Researcher: The target is the arginine repressor of an Acidobacteriota bacterium.

Its sequence is: MVPVRKNGRHGKILDLVARRPVSSQLELAALLRAQGVEVTQSTLSRDIHTLGLVKVRGLYRSAPSAAASAAAAPPDAMRRNLRQLVVRSGVSGNIVMVKTAPGNAHALGVVLDSAEWPEVMGTVAGDDTVFVLLRRASQGKKLLRRIEELLL

The starting minibinder is: SRIIFNIIDNAMVFELRGTRTLEDFDAAYRRVVVRLRRQGVRITPEEAIDAGAELYDAFRRALEGIPELPDEAERRRERAIIRGVVAAAEREYQ

Folding the sequences together gives this model.
């Protein structure tokens, strides 16, 4: 566990998304402004990424909250979540690349982690991209096919 | 679509930076829709209406300190407002 001690802005963002439905960055920016915090679009996008916020069913959630929701879902929820989040995918050797809409890579990371696929060594999530690391190239191709079949 | 909504949402954060009133929303939204279309983003009128109504309501509630989602009558009023804004954007884009 890594404790996160945030300045006032990050703490306010986490509190807002935990306490009320927040569905847009415009809304979040306006709520912060009402609390005396001005943010640029670039700063807000960076904060969302840094704090690990994801959209689940159109609402911003912290990654631990999103993970709890995903873990409670039935098996068909995995397929539904991938279909909702994956824009496209590919493989290069032992790395599978999965694209999402901007800001959703962390949600995809949570979904992939919940699958607990033993061939996955780890993932790295950016803003709109998740790289999935596998030991061997054959495992990369296999995982890509599994993802593509779930998207059918 | 979620992709179109996110693109518009990000643009609106920039467009309304520093703004503390709802009065600026309509003109800002029209400018954003026209600009994005000129940049090659395909936005249907219905997508623009849906995204605009959601963003209008969210911005209004944030400014007014109202956490509750709008009822059906409010949603209809908000969509009607945004339908007019989108129509103006269509004329300006042409």
């Amino acid at each position: 566990m890594v404790p996160v001690r945030k300045n006032g802005r990050h703490g306010k963002i986490l509190d807002l998304v935990a306490r009320r439905p927040v569905s847009s960055q415009l809304e979040l920016a306006a709520l912060l402004r009402a609390q005396g915090v001005e943010v640029t679009q670039s700063t807000l996008s960076r904060d969302i990424h840094t704090l690990g916020l994801v959209k689940v069913r159109g609402l911003y959630r912290s990654a631990p909250s999103a993970a709890a929701s995903a873990a409670a879902a039935p098996p068909d929820a995995m397929r539904r979540n991938l279909r909702q989040l994956v824009v496209r995918s590919g493989v290069s050797g032992n790395i599978v690349m999965v694209k999402t809409a901007p800001g959703n890579a962390h949600a995809l990371g949570v979904v992939l982690d919940s699958a607990e696929w033993p061939e996955v060594m780890g993932t790295v999530a950016g803003d709109d991209t998740v790289f999935v690391l596998l030991r061997r190239a054959s495992q990369g191709k296999k995982l890509l096919r599994r993802i593509e079949e779930l998207l059918l | 679509s979620r992709i179109i909504f996110n693109i518009i949402d990000n643009a609106m954060v920039f467009e309304l930076r520093g703004t503390r009133t709802l009065e600026d929303f309509d003109a800002a939204y029209r400018r954003v829709v026209v600009r994005l279309r000129r940049q090659g983003v395909r936005i249907t009128p219905e997508e623009a209406i849906d995204a605009g109504a959601e963003l209008y309501d969210a911005f209004r509630r944030a400014l007014e300190g109202i956490p509750e989602l709008p009822d059906e009558a409010e949603r209809r009023r908000e969509r009607a407002i945004i339908r007019g804004v989108v129509a103006a954007a269509e004329r300006e884009y042409q």

Where is the site?

Modeller: It is a largely helical patch around target Leu26, running from Arg20 to Arg33 and including Gln41. All structures and outcomes here are computed, and none is measured.

Researcher: What happens with leucine in place of binder Ala58, in helix 3?

Modeller: Predicted affinity falls. Alanine rests against target Glu27, whereas the mutant cannot be placed reliably, suggesting little room for a larger side chain.

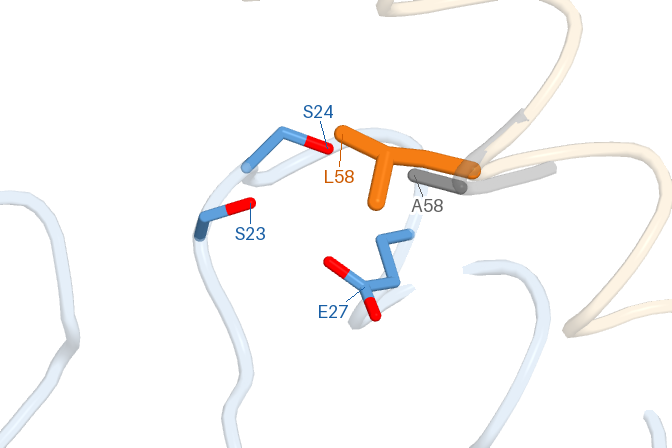
Leucine in place of Ala58 near target Ser23, Ser24 and Glu27, with the old side chain gray, the new orange and target residues blue. Throughout, dashed lines are the polar contacts of just the one model drawn; a bond that most other predictions lack is treated as absent in the text.

Researcher: And lysine in place of Leu55, on the same helix?

Modeller: That mutant is predicted to bind far more weakly. Leucine meets target Leu26, and with lysine no dependable pose emerges. Burying a charge in that hydrophobic contact is probably costly.

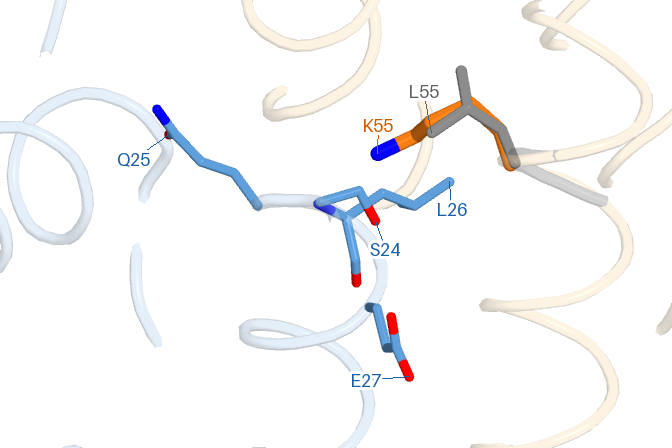
Lysine in place of Leu55, overlaid on the earlier pose near target Leu26 and Glu27.

Researcher: What about glycine in place of Ala58, tyrosine in place of Ile66 and serine in place of Asp71?

Modeller: Together they are computed to be favorable, and this becomes the parent sequence for subsequent mutants. Glycine only grazes target Ser23 and Glu27. Loop position 66 loses its backbone hydrogen bond to target Arg20, while position 71 has no lasting contact either way. Binder Arg61 no longer crowds target Arg20, possibly easing repulsion, but this mutant alone cannot assign credit.

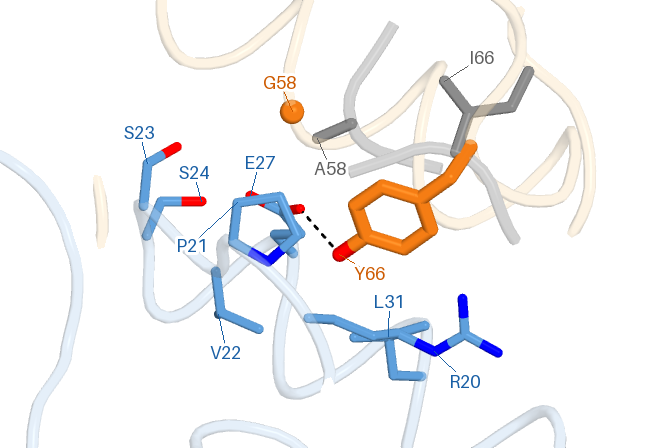
Glycine in place of Ala58 and tyrosine in place of Ile66, with target Arg20, Ser23 and Glu27.

Researcher: How does glutamine in place of Met12, in helix 1, fare?

Modeller: It is expected to reduce affinity greatly. Methionine lies against target Leu26, and the mutant has no reliable pose. A polar amide presumably covers leucine poorly.

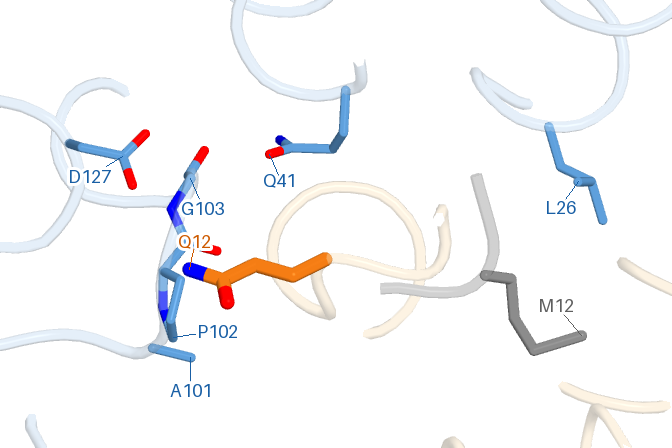
Glutamine in place of Met12, overlaid on the earlier pose near target Leu26 and Gln41.

Researcher: And glutamine in place of Phe14, also in helix 1?

Modeller: Predicted affinity rises, so the substitution joins the parent sequence. Phenylalanine hardly reaches target Gln41, while glutamine settles against it in a shifted pose. A polar neighbor may suit that edge better.

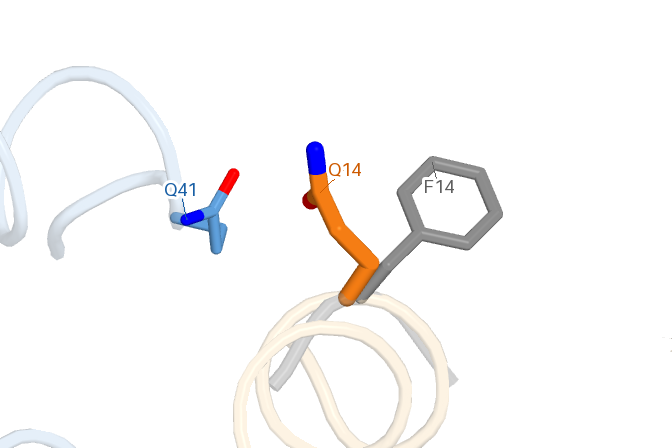
Glutamine in place of Phe14, beside target Gln41.

Researcher: What of isoleucine in place of Phe5, methionine in place of Phe25 and alanine in place of Glu54?

Modeller: The combination is computed to be strongly unfavorable. In the parent sequence, Phe5 leans on target Ser24, while Phe25 and Glu54 skim target Leu26 and Ser23, respectively. The mutant's placement is uncertain, and no single substitution can be blamed.

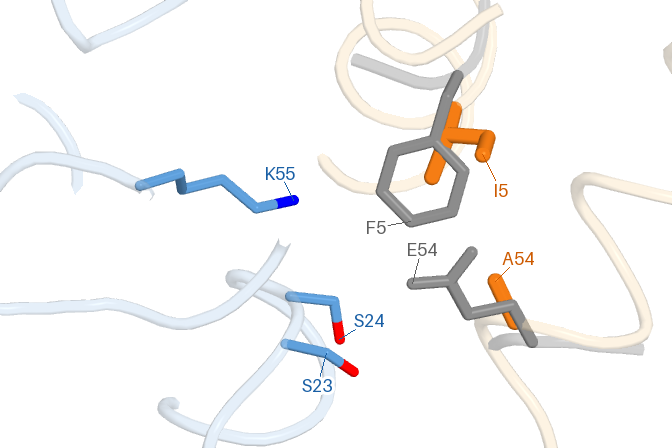
Isoleucine in place of Phe5 and alanine in place of Glu54, overlaid near target Ser23, Ser24 and Lys55.

Researcher: What does alanine in place of Gly58 do?

Modeller: This reversal is predicted to bind more weakly. Alanine restores contact with target Glu27, but the pose moves: binder Arg17 and Ala62 gain contacts with target Thr40 and Glu27, while binder Gln14 leaves target Gln41. Glycine itself therefore seems useful, perhaps by letting helix 3 sit close.

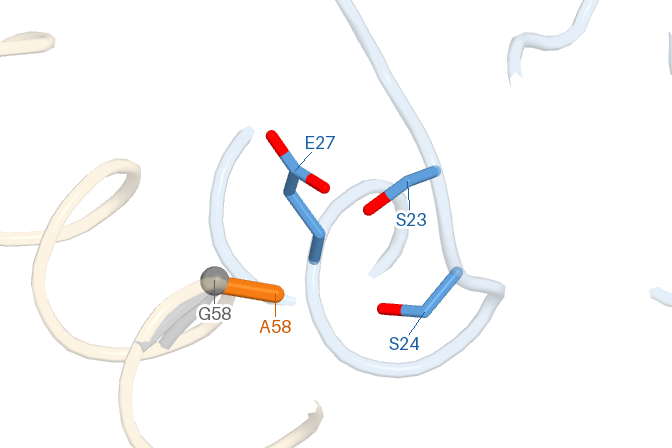
Alanine in place of Gly58, near target Ser23, Ser24 and Glu27.

Researcher: And tyrosine in place of Asn10, glutamine in place of Val13 and tyrosine in place of Arg61?

Modeller: Predicted affinity falls sharply, with no trustworthy pose. Asn10 had a hydrogen bond to target Gln25, Val13 nestled among target Gln25, Leu26 and Gln41, and Arg61 formed a salt bridge with target Glu27. Disturbing any of these could be responsible.

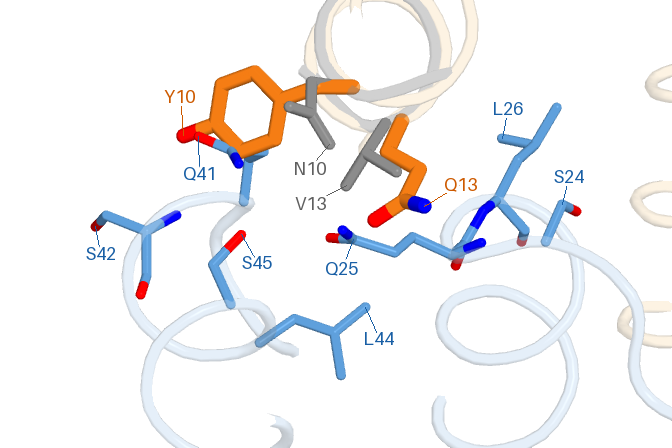
Tyrosine in place of Asn10 and glutamine in place of Val13, overlaid near target Gln25, Leu26 and Gln41.

Researcher: What about lysine in place of Gly58?

Modeller: It is computed to be highly unfavorable. Glycine just brushes target Glu27, and the lysine mutant finds no convincing pose despite that nearby opposite charge. With the alanine and leucine results, this suggests size matters most here.

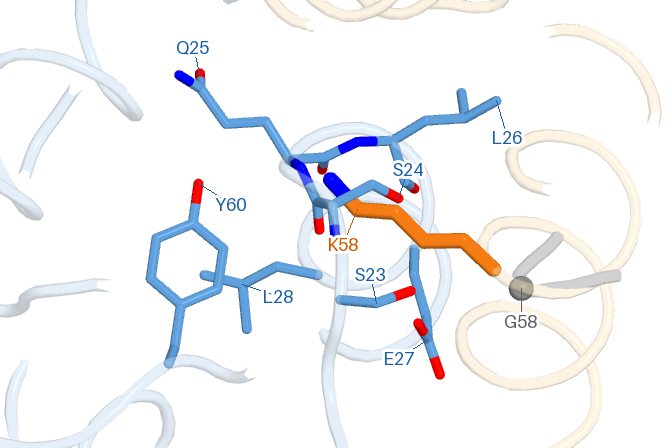
Lysine in place of Gly58, overlaid on the earlier pose near target Ser24, Leu26 and Glu27.

Researcher: How about isoleucine in place of Arg2, serine in place of Phe5 and histidine in place of Asn10?

Modeller: These helix 1 substitutions are expected to reduce affinity severely, and the pose is unresolved. Arg2 has no persistent contact, so altering Phe5 against target Ser24, or Asn10 against target Gln25 and Gln41, is the likelier cause. Their effects cannot be separated.

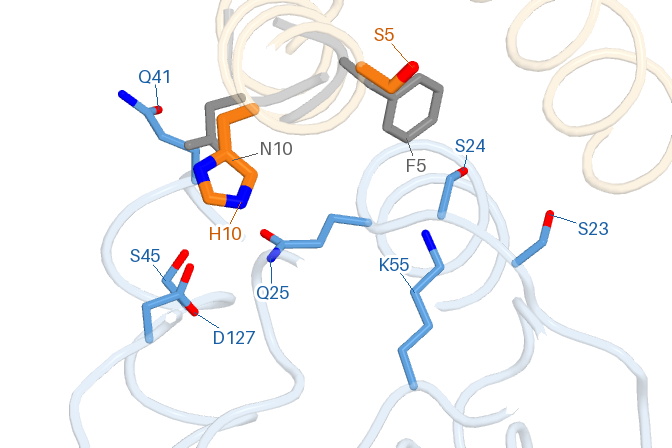
Serine in place of Phe5 and histidine in place of Asn10, with target Ser24, Gln25 and Gln41.

Researcher: And methionine in place of Thr19, in the loop after helix 1?

Modeller: This mutant is predicted to bind far more tightly and becomes the parent sequence. Threonine scarcely meets target Arg33, whereas methionine hydrogen-bonds to it through the backbone and reaches target Leu26. Binder Leu16 also gains contacts with target Ala29 and Ala30 and a backbone hydrogen bond to Arg33, although binder Gln14 leaves target Gln41. The longer nonpolar side chain plausibly extends the hydrophobic cover around Leu26.

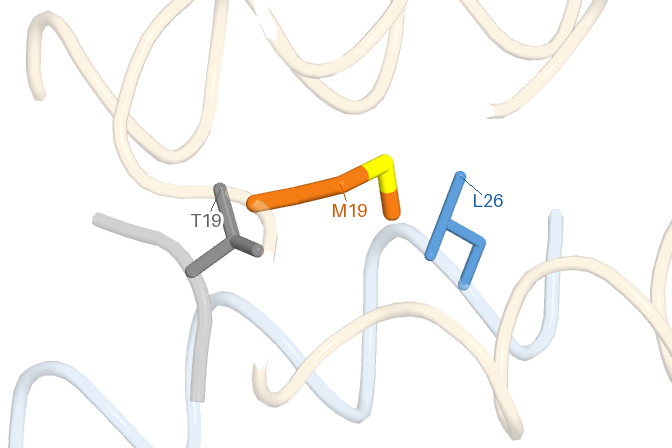
Methionine in place of Thr19, beside target Leu26.

Researcher: What does isoleucine in place of Tyr66 do?

Modeller: Predicted affinity is essentially unchanged, so tyrosine stays. Isoleucine trades a glancing contact with target Arg20 for the original backbone hydrogen bond, which apparently brings little net benefit.

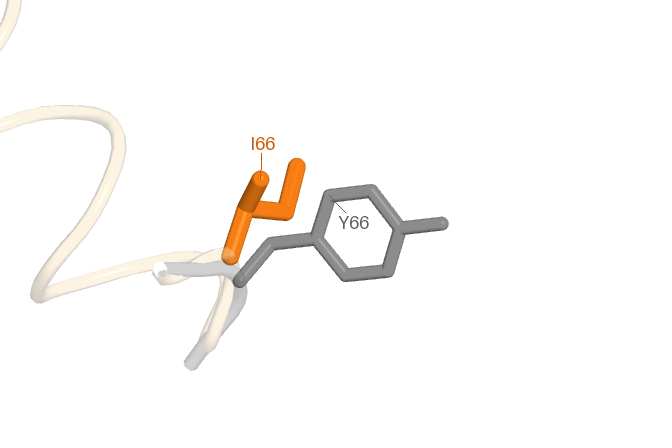
Isoleucine in place of Tyr66, with no target residue close enough to draw.

Researcher: And glutamine in place of Leu16, in helix 1?

Modeller: That is computed to be unfavorable. Leucine fits against target Leu26, Ala29, Ala30 and Arg33. Glutamine keeps the backbone hydrogen bond to Arg33 and adds a bond to the backbone of target Val39, but loses the packing. The pose moves, and binder Met19 leaves Leu26. The extra hydrogen bond seemingly cannot repay the lost nonpolar contact.

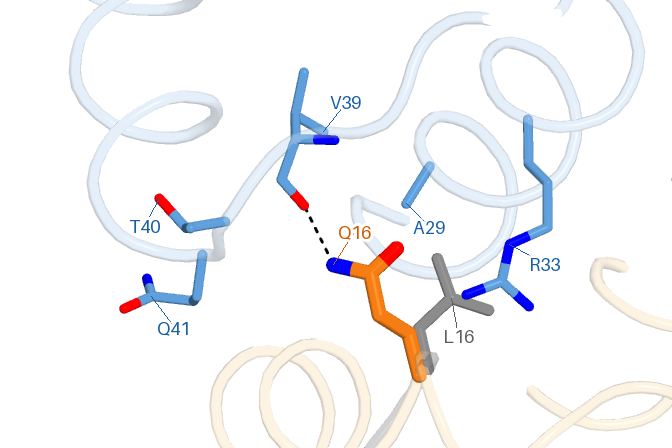
Glutamine in place of Leu16, near target Ala29, Arg33 and Val39.

Researcher: What about phenylalanine in place of Arg61, in helix 3?

Modeller: Predicted affinity falls steeply. Arginine makes a salt bridge with target Glu27 and a backbone hydrogen bond to target Arg20, despite their like charges. Phenylalanine merely grazes Glu27. As the binder repositions, its Leu16 and Phe25 leave target Leu26, and its Asn10 loses a hydrogen bond to target Gln41. The salt bridge may hold the wider interface in register.

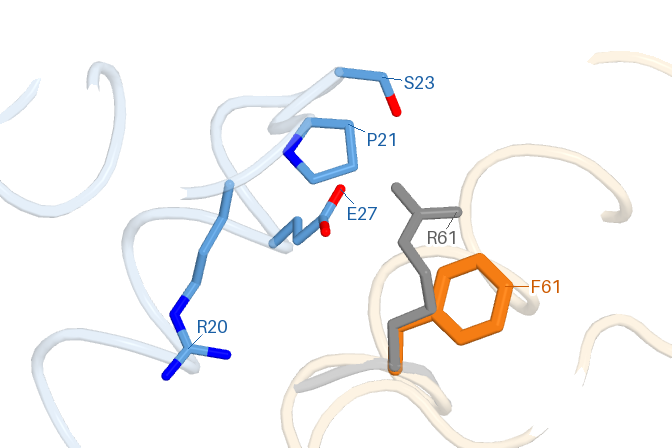
Phenylalanine in place of Arg61, near target Arg20 and Glu27.

Researcher: And proline in place of Arg17, valine in place of Ala62 and phenylalanine in place of Glu90?

Modeller: The set is computed to be roughly neutral and is not carried forward. Position 17 still skims target Arg33, valine sits against target Ala30 and Leu31 as alanine does, and position 90 still lacks a stable contact.

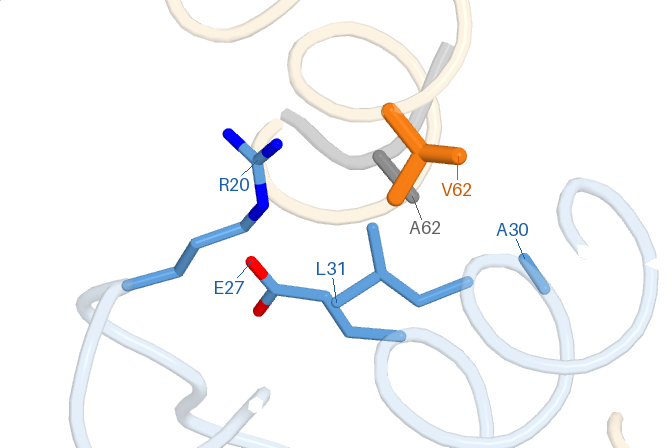
Valine in place of Ala62, near target Ala30 and Leu31.

Researcher: How does tryptophan in place of Leu16 fare?

Modeller: It is predicted to bind much more weakly. Tryptophan retains leucine's contacts and adds a hydrogen bond to target Glu38, so local contacts do not explain the result. Its bulk may displace helix 1: the pose changes, and binder Asn10 loses its hold on target Gln41 while binder Gln14 gains contact there.

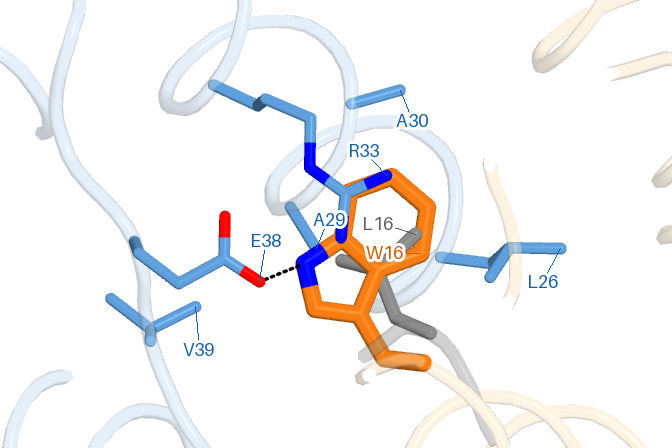
Tryptophan in place of Leu16, near target Leu26, Arg33 and Glu38.

Researcher: Which design comes out best overall?

Modeller: The one carrying Gln14, Met19, Gly58, Tyr66 and Ser71. It is predicted to bind far more tightly than the start, with a confidently modelled interface.

Its sequence is: SRIIFNIIDNAMVQELRGMRTLEDFDAAYRRVVVRLRRQGVRITPEEAIDAGAELYDGFRRALEGYPELPSEAERRRERAIIRGVVAAAEREYQ

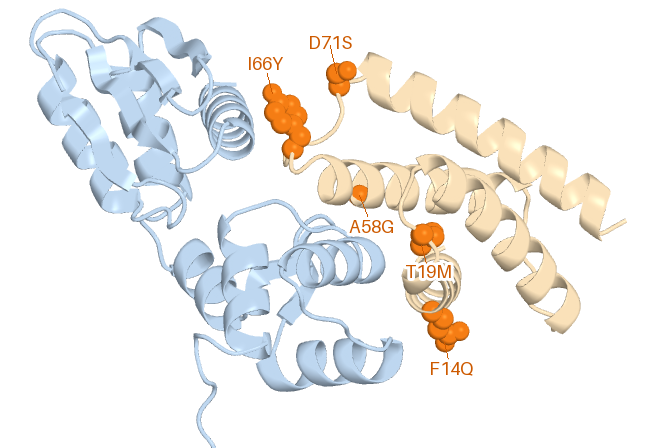
The final complex, with the target pale blue, the binder pale orange and side chains that differ from the start as orange spheres.

Researcher: What does this target want from a binder?

Modeller: The predictions favor a hydrophobic cluster around target Leu26, supplied by binder Met12, Val13, Leu16, Met19, Phe25 and Leu55, with binder Phe59 and Ala62 covering target Ala30. Polar contacts frame it: binder Asp9 bonds to the target backbone at Gln25 and Leu26, Asn10 to target Gln25 and Gln41, and the binder backbone at 16 and 19 to target Arg33. Binder Arg61 pairs with target Glu27.

They also favor glycine at binder position 58, a long nonpolar side chain at 19, a medium one at 16, and glutamine over phenylalanine at 14. They disfavor larger residues at 58, polar or charged replacements at 12, 16 and 55, a bulky ring at 16, and an aromatic replacement for Arg61.